Student: The target is a DUF371 domain-containing protein: MVQDEVIFYGHPNVQSLHGKTVEITKDEHLTLRGDCIIGVRASKACADLDETLKRRLASNDSVVSIEIMVGSETFVINGRGDERISLQNPHDIVIRKTNFVCPRTLSVRCDKASSDVPRKIVKMLQDKDAKGIFRITIE

The starting binder is a nanobody, numbered sequentially: EVQLVESGGGLVQPGRSLTLSCAASGSDFSYDTLGWYRQAPGKQRELVAAILTKATLYADSVKGRFTISRDNAKNSIYLQMNSLRPEDTALYYCARRRILPNRKEYWGQGTQVTVSS

Predicted complex (target, then binder):
């Protein structure tokens, strides 16, 4: 079992309305066009993740669990790895319900997207000082 | 077998401090989320503080007053509670959450904290 943790923060423009993806980003700016982004000022992007975790994600058989924790609230997304996953992007982390892979893609065939995040959590994340944790667990 | 045992509760005056302890037995909890929850009479159980490997989360009502910590060598977690208020009165539970291979939660039996003049 391998884990990594990413700290991120809210932003007034968090909408969390995208039907297929969830994103966190190191960037501190967010416009209303970024409807899949749930957090900004992330402590890590794909390129910064644990090297053992990166190797495990580059497999079609990998089972991935992602916890999004804000205040007292926890939301869990389950997904898969993919042999094409590179985790080379230095700015973002994206998880996807589809099987699309690019350098930002952490996990594919996820069971939830940003539109599925409870609105209570989304409202908490509209505070620029709200701290969130994005924890990745892979067996 | 996983068991969680809380201690350190009691009756204290407003403004004073308490430290809660939770001893965990059984398997290694290095990959688990550990936390303190509380339940006041007639209210739902709420998270007070959680700790992962390094990251911590606090409820807004306790932020700046309470500190969660862990000691992996002793299989223990702690909650330092400073500047206690009457609204902190509750039964405090230690909890352990494991997500893989199967999602499981383990709870202690609770320790009572009463803040009253």
């Amino acid at each position: 079992m391998v884990q990594d943790e990413v700290i991120f923060y809210g932003h007034p423009n968090v909408q969390s309305l995208h039907g297929k993806t969830v994103e966190i980003t190191k960037d501190e700016h967010l416009t209303l066009r970024g409807d899949c982004i749930i957090g900004v000022r992330a402590s890590k992007a794909c390129a910064d993740l644990d090297e053992t975790l990166k190797r495990r994600l580059a497999s079609n058989d990998s089972v991935v669990s992602i916890e999004i924790m804000v205040g007292s609230e926890t939301f869990v997304i389950n997904g898969r790895g993919d042999e094409r996953i590179s985790l080379q992007n230095p700015h973002d982390i994206v998880i996807r319900k589809t099987n699309f892979v690019c350098p930002r893609t952490l996990s594919v065939r996820c069971d939830k997207a940003s539109s599925d995040v409870p609105r209570k959590i989304v409202k908490m994340l509209q505070d620029k000082d709200a701290k969130g944790i994005f924890r990745i667990t892979i067996e | 077998e996983v068991q969680l045992v809380e201690s350190g509760g009691g009756l204290v005056q407003p403004g004073r401090s308490l430290t809660l302890s939770c001893a965990a037995s059984g398997s290694d909890f290095s990959y688990d989320t550990l936390g303190w929850y509380r339940q006041a009479p007639g209210k739902q159980r709420e998270l007070v503080a959680a700790i992962l490997t390094k990251a911590t989360l606090y409820a807004d009502s306790v932020k700046g007053r309470f500190t969660i910590s862990r000691d992996n060598a002793k299989n223990s977690i702690y909650l330092q509670m400073n500047s206690l208020r009457p609204e902190d009165t509750a039964l405090y539970y230690c909890a352990r959450r494991r997500i893989l291979p199967n999602r499981k939660e383990y709870w202690g039996q609770g320790t009572q904290v009463t803040v009253s003049s």

Tutor: All structures and effects on binding here are computed predictions, not measurements.

Student: The binder's Leu57, in CDR2, rests against the target's Met69 and Ile133. What does Leu57→Glu do?

Tutor: The mutant ranks far lower than the starting design, which remains our baseline. No reliable binding pose emerges. Those target side chains are hydrophobic, so burying a carboxylate against them probably costs its hydration and offers little in return.

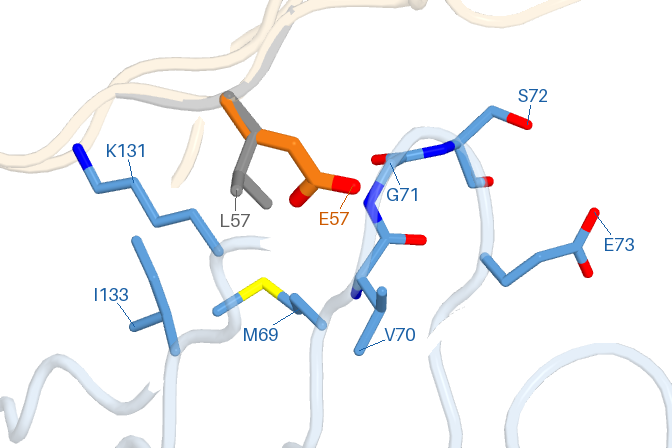
Leu57→Glu is overlaid on the earlier pose near target Met69 and Ile133, with the old side chain gray, the new one orange and target residues blue. In every panel, a dashed line is a polar contact in that particular model; some don't hold up in repeat predictions, and the text doesn't count them.

Student: Nearby, the binder's Ala55 also touches target Ile133. How does Ala55→Val fare?

Tutor: It is predicted to impair binding severely, and the nanobody can no longer be placed with confidence. Valine branches right beside the backbone, and the likely explanation is that this spot has room for little more than alanine's methyl group.

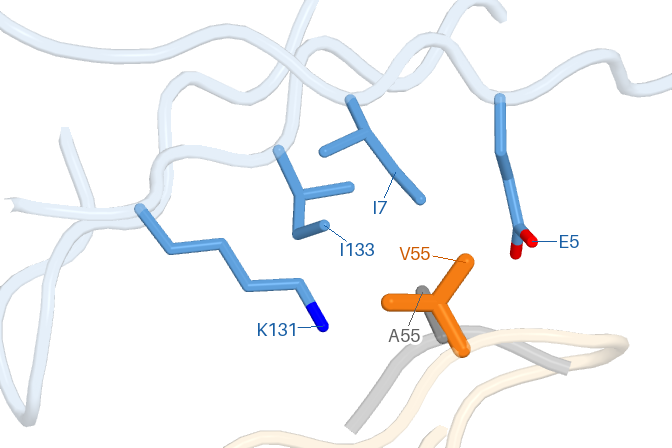
Ala55→Val is shown with target Glu5, Ile7, Lys131 and Ile133.

Student: Thr53 in CDR2 hydrogen-bonds to target Glu5 through both backbone and side chain. What about Thr53→Ile?

Tutor: The predicted effect is positive, and this mutant becomes the baseline. Ile53 keeps the backbone bond and lies against target Gln3, Asp4 and Glu5. The side-chain bond goes, as does binder Leu52's contact with Glu5. Even polar residues offer carbon surfaces, and covering this stretch of strand seems to outweigh those losses.

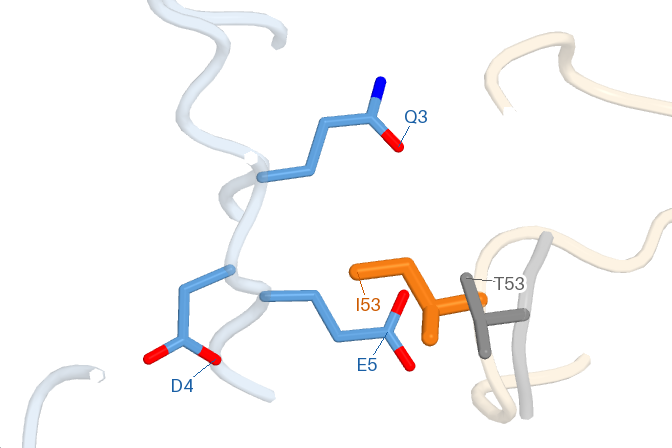
Thr53→Ile appears beside target Gln3, Asp4 and Glu5.

Student: In CDR3, Leu100 contacts the target's Ser65, Thr137 and Glu139. What happens with Leu100→Asn?

Tutor: It ranks far below the baseline, with no dependable pose. Asparagine is roughly leucine's shape, but its amide needs hydrogen-bond partners and may be a poor substitute for nonpolar packing.

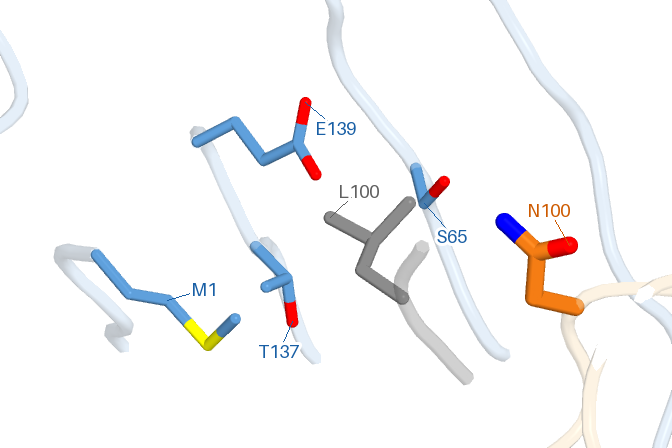
Leu100→Asn is overlaid on the earlier pose near target Met1, Ser65, Thr137 and Glu139.

Student: Leu34 in CDR1 makes no consistent contact with the target. What comes of Leu34→Met?

Tutor: This mutation is predicted to improve binding, so it joins Ile53 in the baseline. Met34 has no regular target partner either, so contacts don't explain the gain. A flexible methionine might settle differently within the nanobody, but that is conjecture.

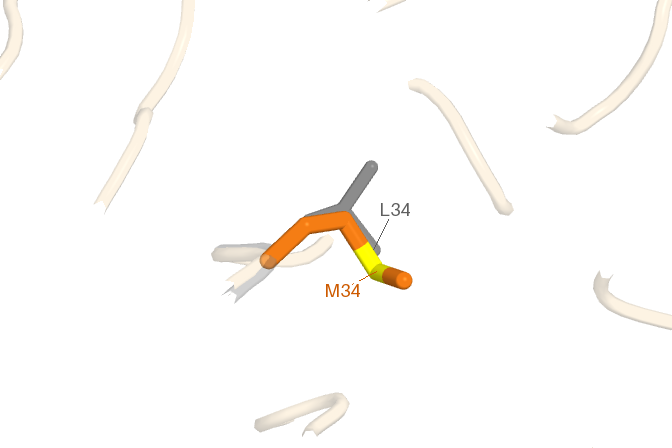
Leu34→Met is shown with no target residue close enough to draw.

Student: The binder's Ile53 lies along target Gln3, Asp4 and Glu5. With Met34 present, what does the reversal Ile53→Thr do?

Tutor: The mutant ranks lower, so isoleucine stays. Threonine keeps the backbone bond and regains its side-chain bond to Glu5, but gives up the broader packing. That again suggests the packing is worth more than the hydroxyl.

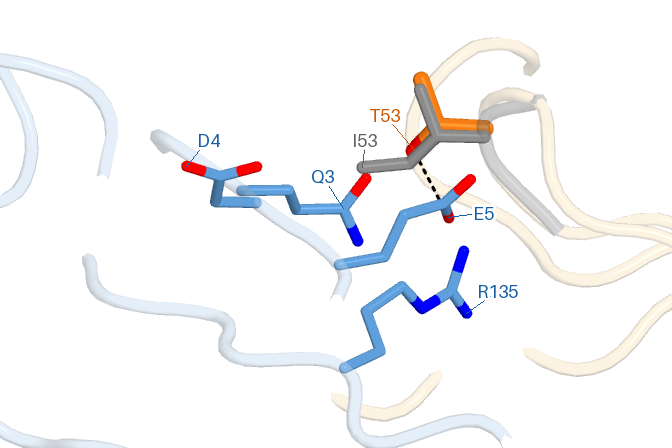
Ile53→Thr appears with target Gln3, Asp4, Glu5 and Arg135.

Student: Back at binder Leu100, against target Ser65, Thr137 and Glu139, how does Leu100→Thr compare?

Tutor: The predicted effect is strongly negative, and no convincing pose results. Threonine is shorter, polar and branched near the backbone, so it probably cannot fill leucine's place any better than asparagine does.

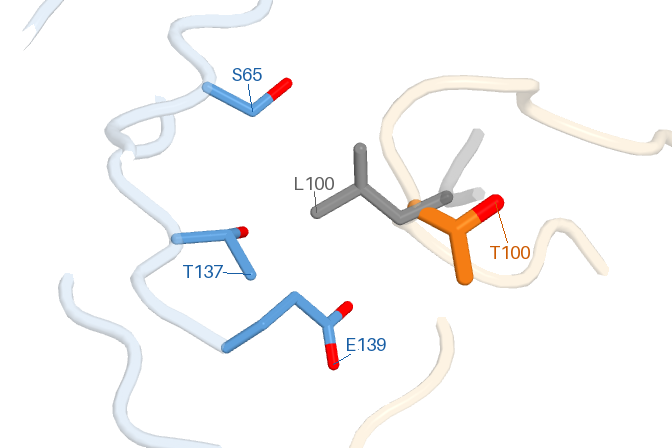
Leu100→Thr is shown near target Ser65, Thr137 and Glu139.

Student: Thr56 in CDR2 makes a backbone hydrogen bond to target Lys131. What is the effect of Thr56→Glu?

Tutor: It is predicted to impair binding. The backbone bond survives, but no salt bridge to Lys131 appears, and binder Ala55 loses a contact it has with target Glu5 in the baseline. Glutamate may nudge the loop out of position. Placing opposite charges near each other doesn't guarantee that they pair.

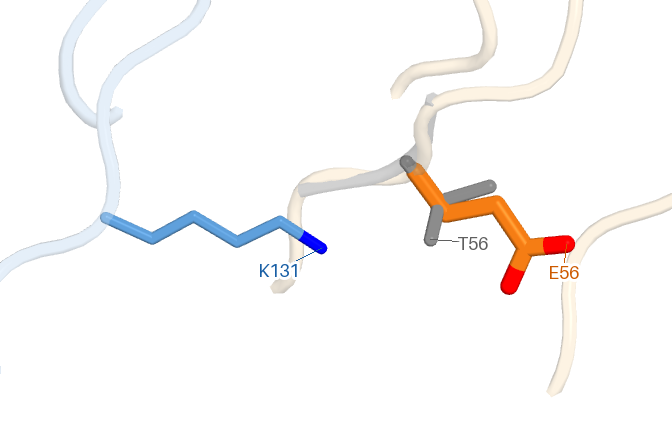
Thr56→Glu appears beside target Lys131.

Student: The binder's Leu57 now touches target Met69, Lys131 and Ile133. What about Leu57→Phe?

Tutor: That ranks lower than the baseline. The ring still meets Lys131 and Ile133, but touches target Gly71 in place of Met69. Together with the glutamate result, this suggests that the site favors a hydrophobic side chain with leucine's particular shape.

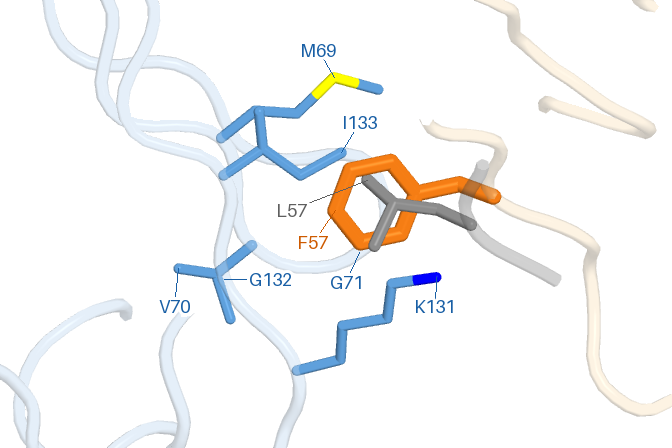
Leu57→Phe is shown among target Met69, Gly71, Lys131 and Ile133.

Student: And Ile53→Val, where the binder's isoleucine covers target Gln3, Asp4 and Glu5?

Tutor: Predicted binding suffers greatly, and the pose becomes uncertain. Valine is one carbon shorter and lacks a hydroxyl, so it may supply neither isoleucine's reach nor threonine's hydrogen bond. That could be why it falls further than threonine does.

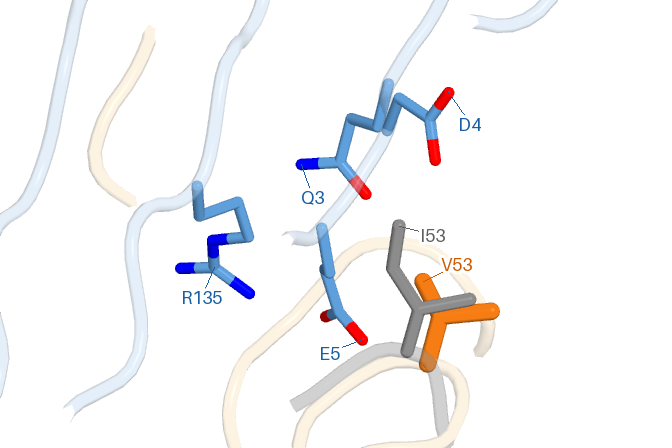
Ile53→Val appears with target Gln3, Asp4, Glu5 and Arg135.

Student: Ser30 in CDR1 only grazes target Gln3. How does Ser30→Lys turn out?

Tutor: It ranks higher and is carried forward with Met34 and Ile53. Lys30 also just brushes Gln3, while binder Ile99 loses its contact with target Val76, so the contacts don't account for the improvement. Long-range attraction to the acidic start of the target chain is possible, though no salt bridge from Lys30 is seen.

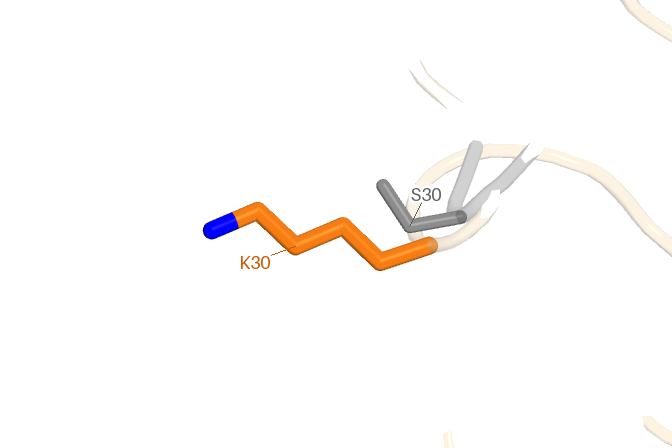
Ser30→Lys is shown with no target residue within drawing range.

Student: In this baseline, binder Leu100 leans on target Thr137 and Glu139. What follows from Leu100→Gly?

Tutor: The predicted effect is negative, so leucine remains. Gly100 loses both contacts and scarcely reaches target Ser65. Elsewhere, binder Tyr31 gains a backbone hydrogen bond to target Arg135, and binder Leu52 loses target Met69. Removing the side chain apparently lets the interface shift. A pose does survive, unlike with asparagine or threonine, but those mutants have different baselines, so the comparison is loose.

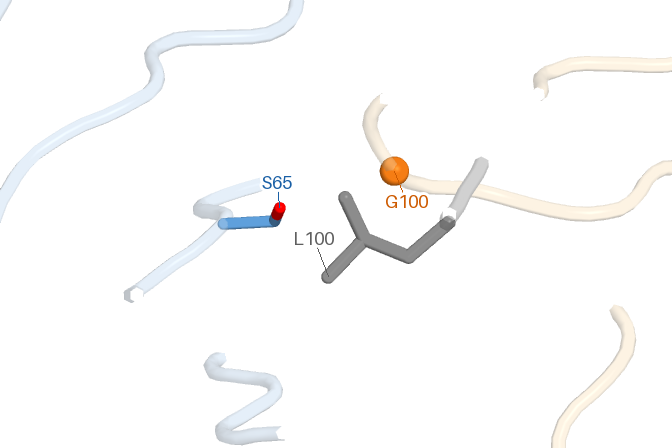
Leu100→Gly appears near target Ser65, with the old binder overlaid on the new pose.

Student: Binder Lys30 has only that glancing contact with target Gln3. What does Lys30→Trp do?

Tutor: The mutant ranks far lower and has no trustworthy pose. Serine and lysine are both accommodated here, so lost charge alone seems an unlikely cause. The rigid, bulky indole may crowd the target's N-terminus or distort CDR1.

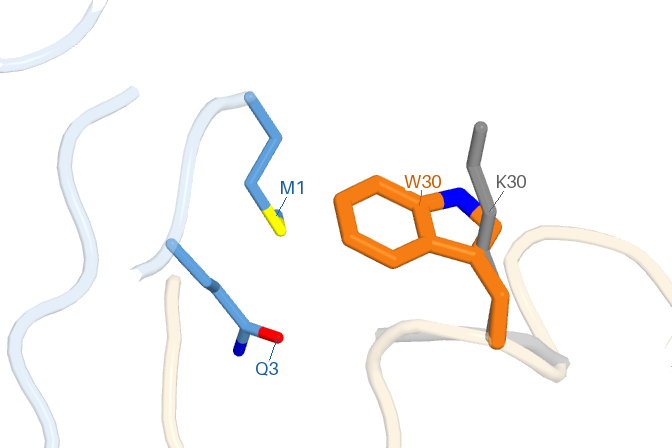
Lys30→Trp is overlaid on the earlier pose near target Met1 and Gln3.

Student: The binder's Tyr31 sits against target Met1 and Gln3, with a hydrogen bond to Met1's backbone and a backbone bond to Gln3. What about Tyr31→Phe?

Tutor: Predicted binding is essentially unchanged, and the baseline keeps tyrosine. Phe31 preserves the packing and the bond to Gln3, losing only the bond to Met1. The ring and backbone therefore seem to do the work, with little help from the hydroxyl.

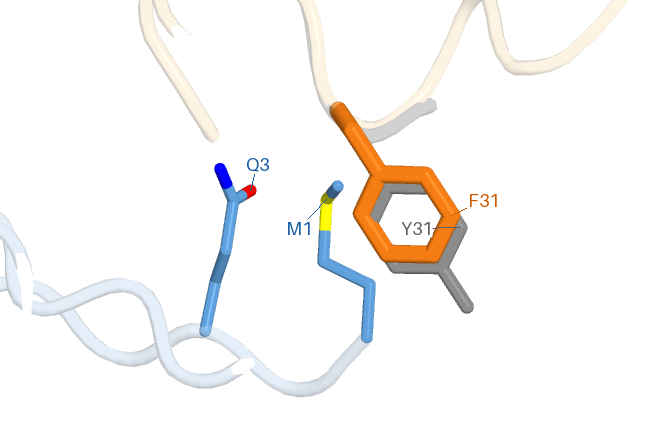
Tyr31→Phe is shown beside target Met1 and Gln3.

Student: Leu52 in CDR2 nestles against target Met69, Ile133 and Arg135. How does Leu52→His fare?

Tutor: It is predicted to impair binding sharply, leaving no well-defined pose, so leucine stays. A flat, polar imidazole probably suits the hydrophobic surface of Met69 and Ile133 poorly.

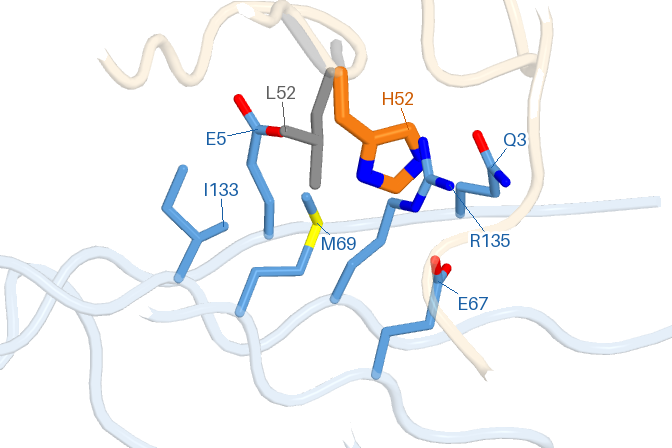
Leu52→His is overlaid on the earlier pose near target Met69, Ile133 and Arg135.

Student: Which design ranks highest overall?

Tutor: The one carrying Ser30→Lys, Leu34→Met and Thr53→Ile. It ranks far higher than the start, and its interface is predicted with confidence. Its sequence is: EVQLVESGGGLVQPGRSLTLSCAASGSDFKYDTMGWYRQAPGKQRELVAAILIKATLYADSVKGRFTISRDNAKNSIYLQMNSLRPEDTALYYCARRRILPNRKEYWGQGTQVTVSS

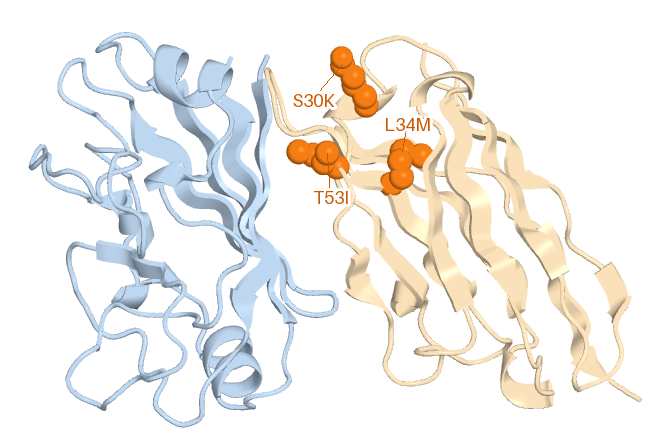
The whole final complex shows the target in pale blue and the binder in pale orange, with Lys30, Met34 and Ile53 as orange spheres.

Student: So what does this target want from a binder?

Tutor: The predictions favor a CDR2 fitted closely to the target's strands, with backbone hydrogen bonds from binder residues 53 to 55 to target Glu5, and from Thr56 to target Lys131. They favor leucines at 52 and 57 over the target's Met69 and Ile133, a small alanine at 55, and isoleucine at 53 along target Gln3 to Glu5.

In the other loops, tyrosine or phenylalanine serves at 31, and leucine is preferred at 100, against target Thr137 and Glu139. Lys30 and Met34 help for reasons the contacts leave open. The binder's Arg97 also forms a modelled salt bridge with target Glu67, though no mutant tests its value.

The changes to avoid, by these predictions, are polar replacements for the leucines at 52, 57 and 100, extra bulk at 55 or 57, shorter side chains at 53 or 100, glutamate at 56 and tryptophan at 30.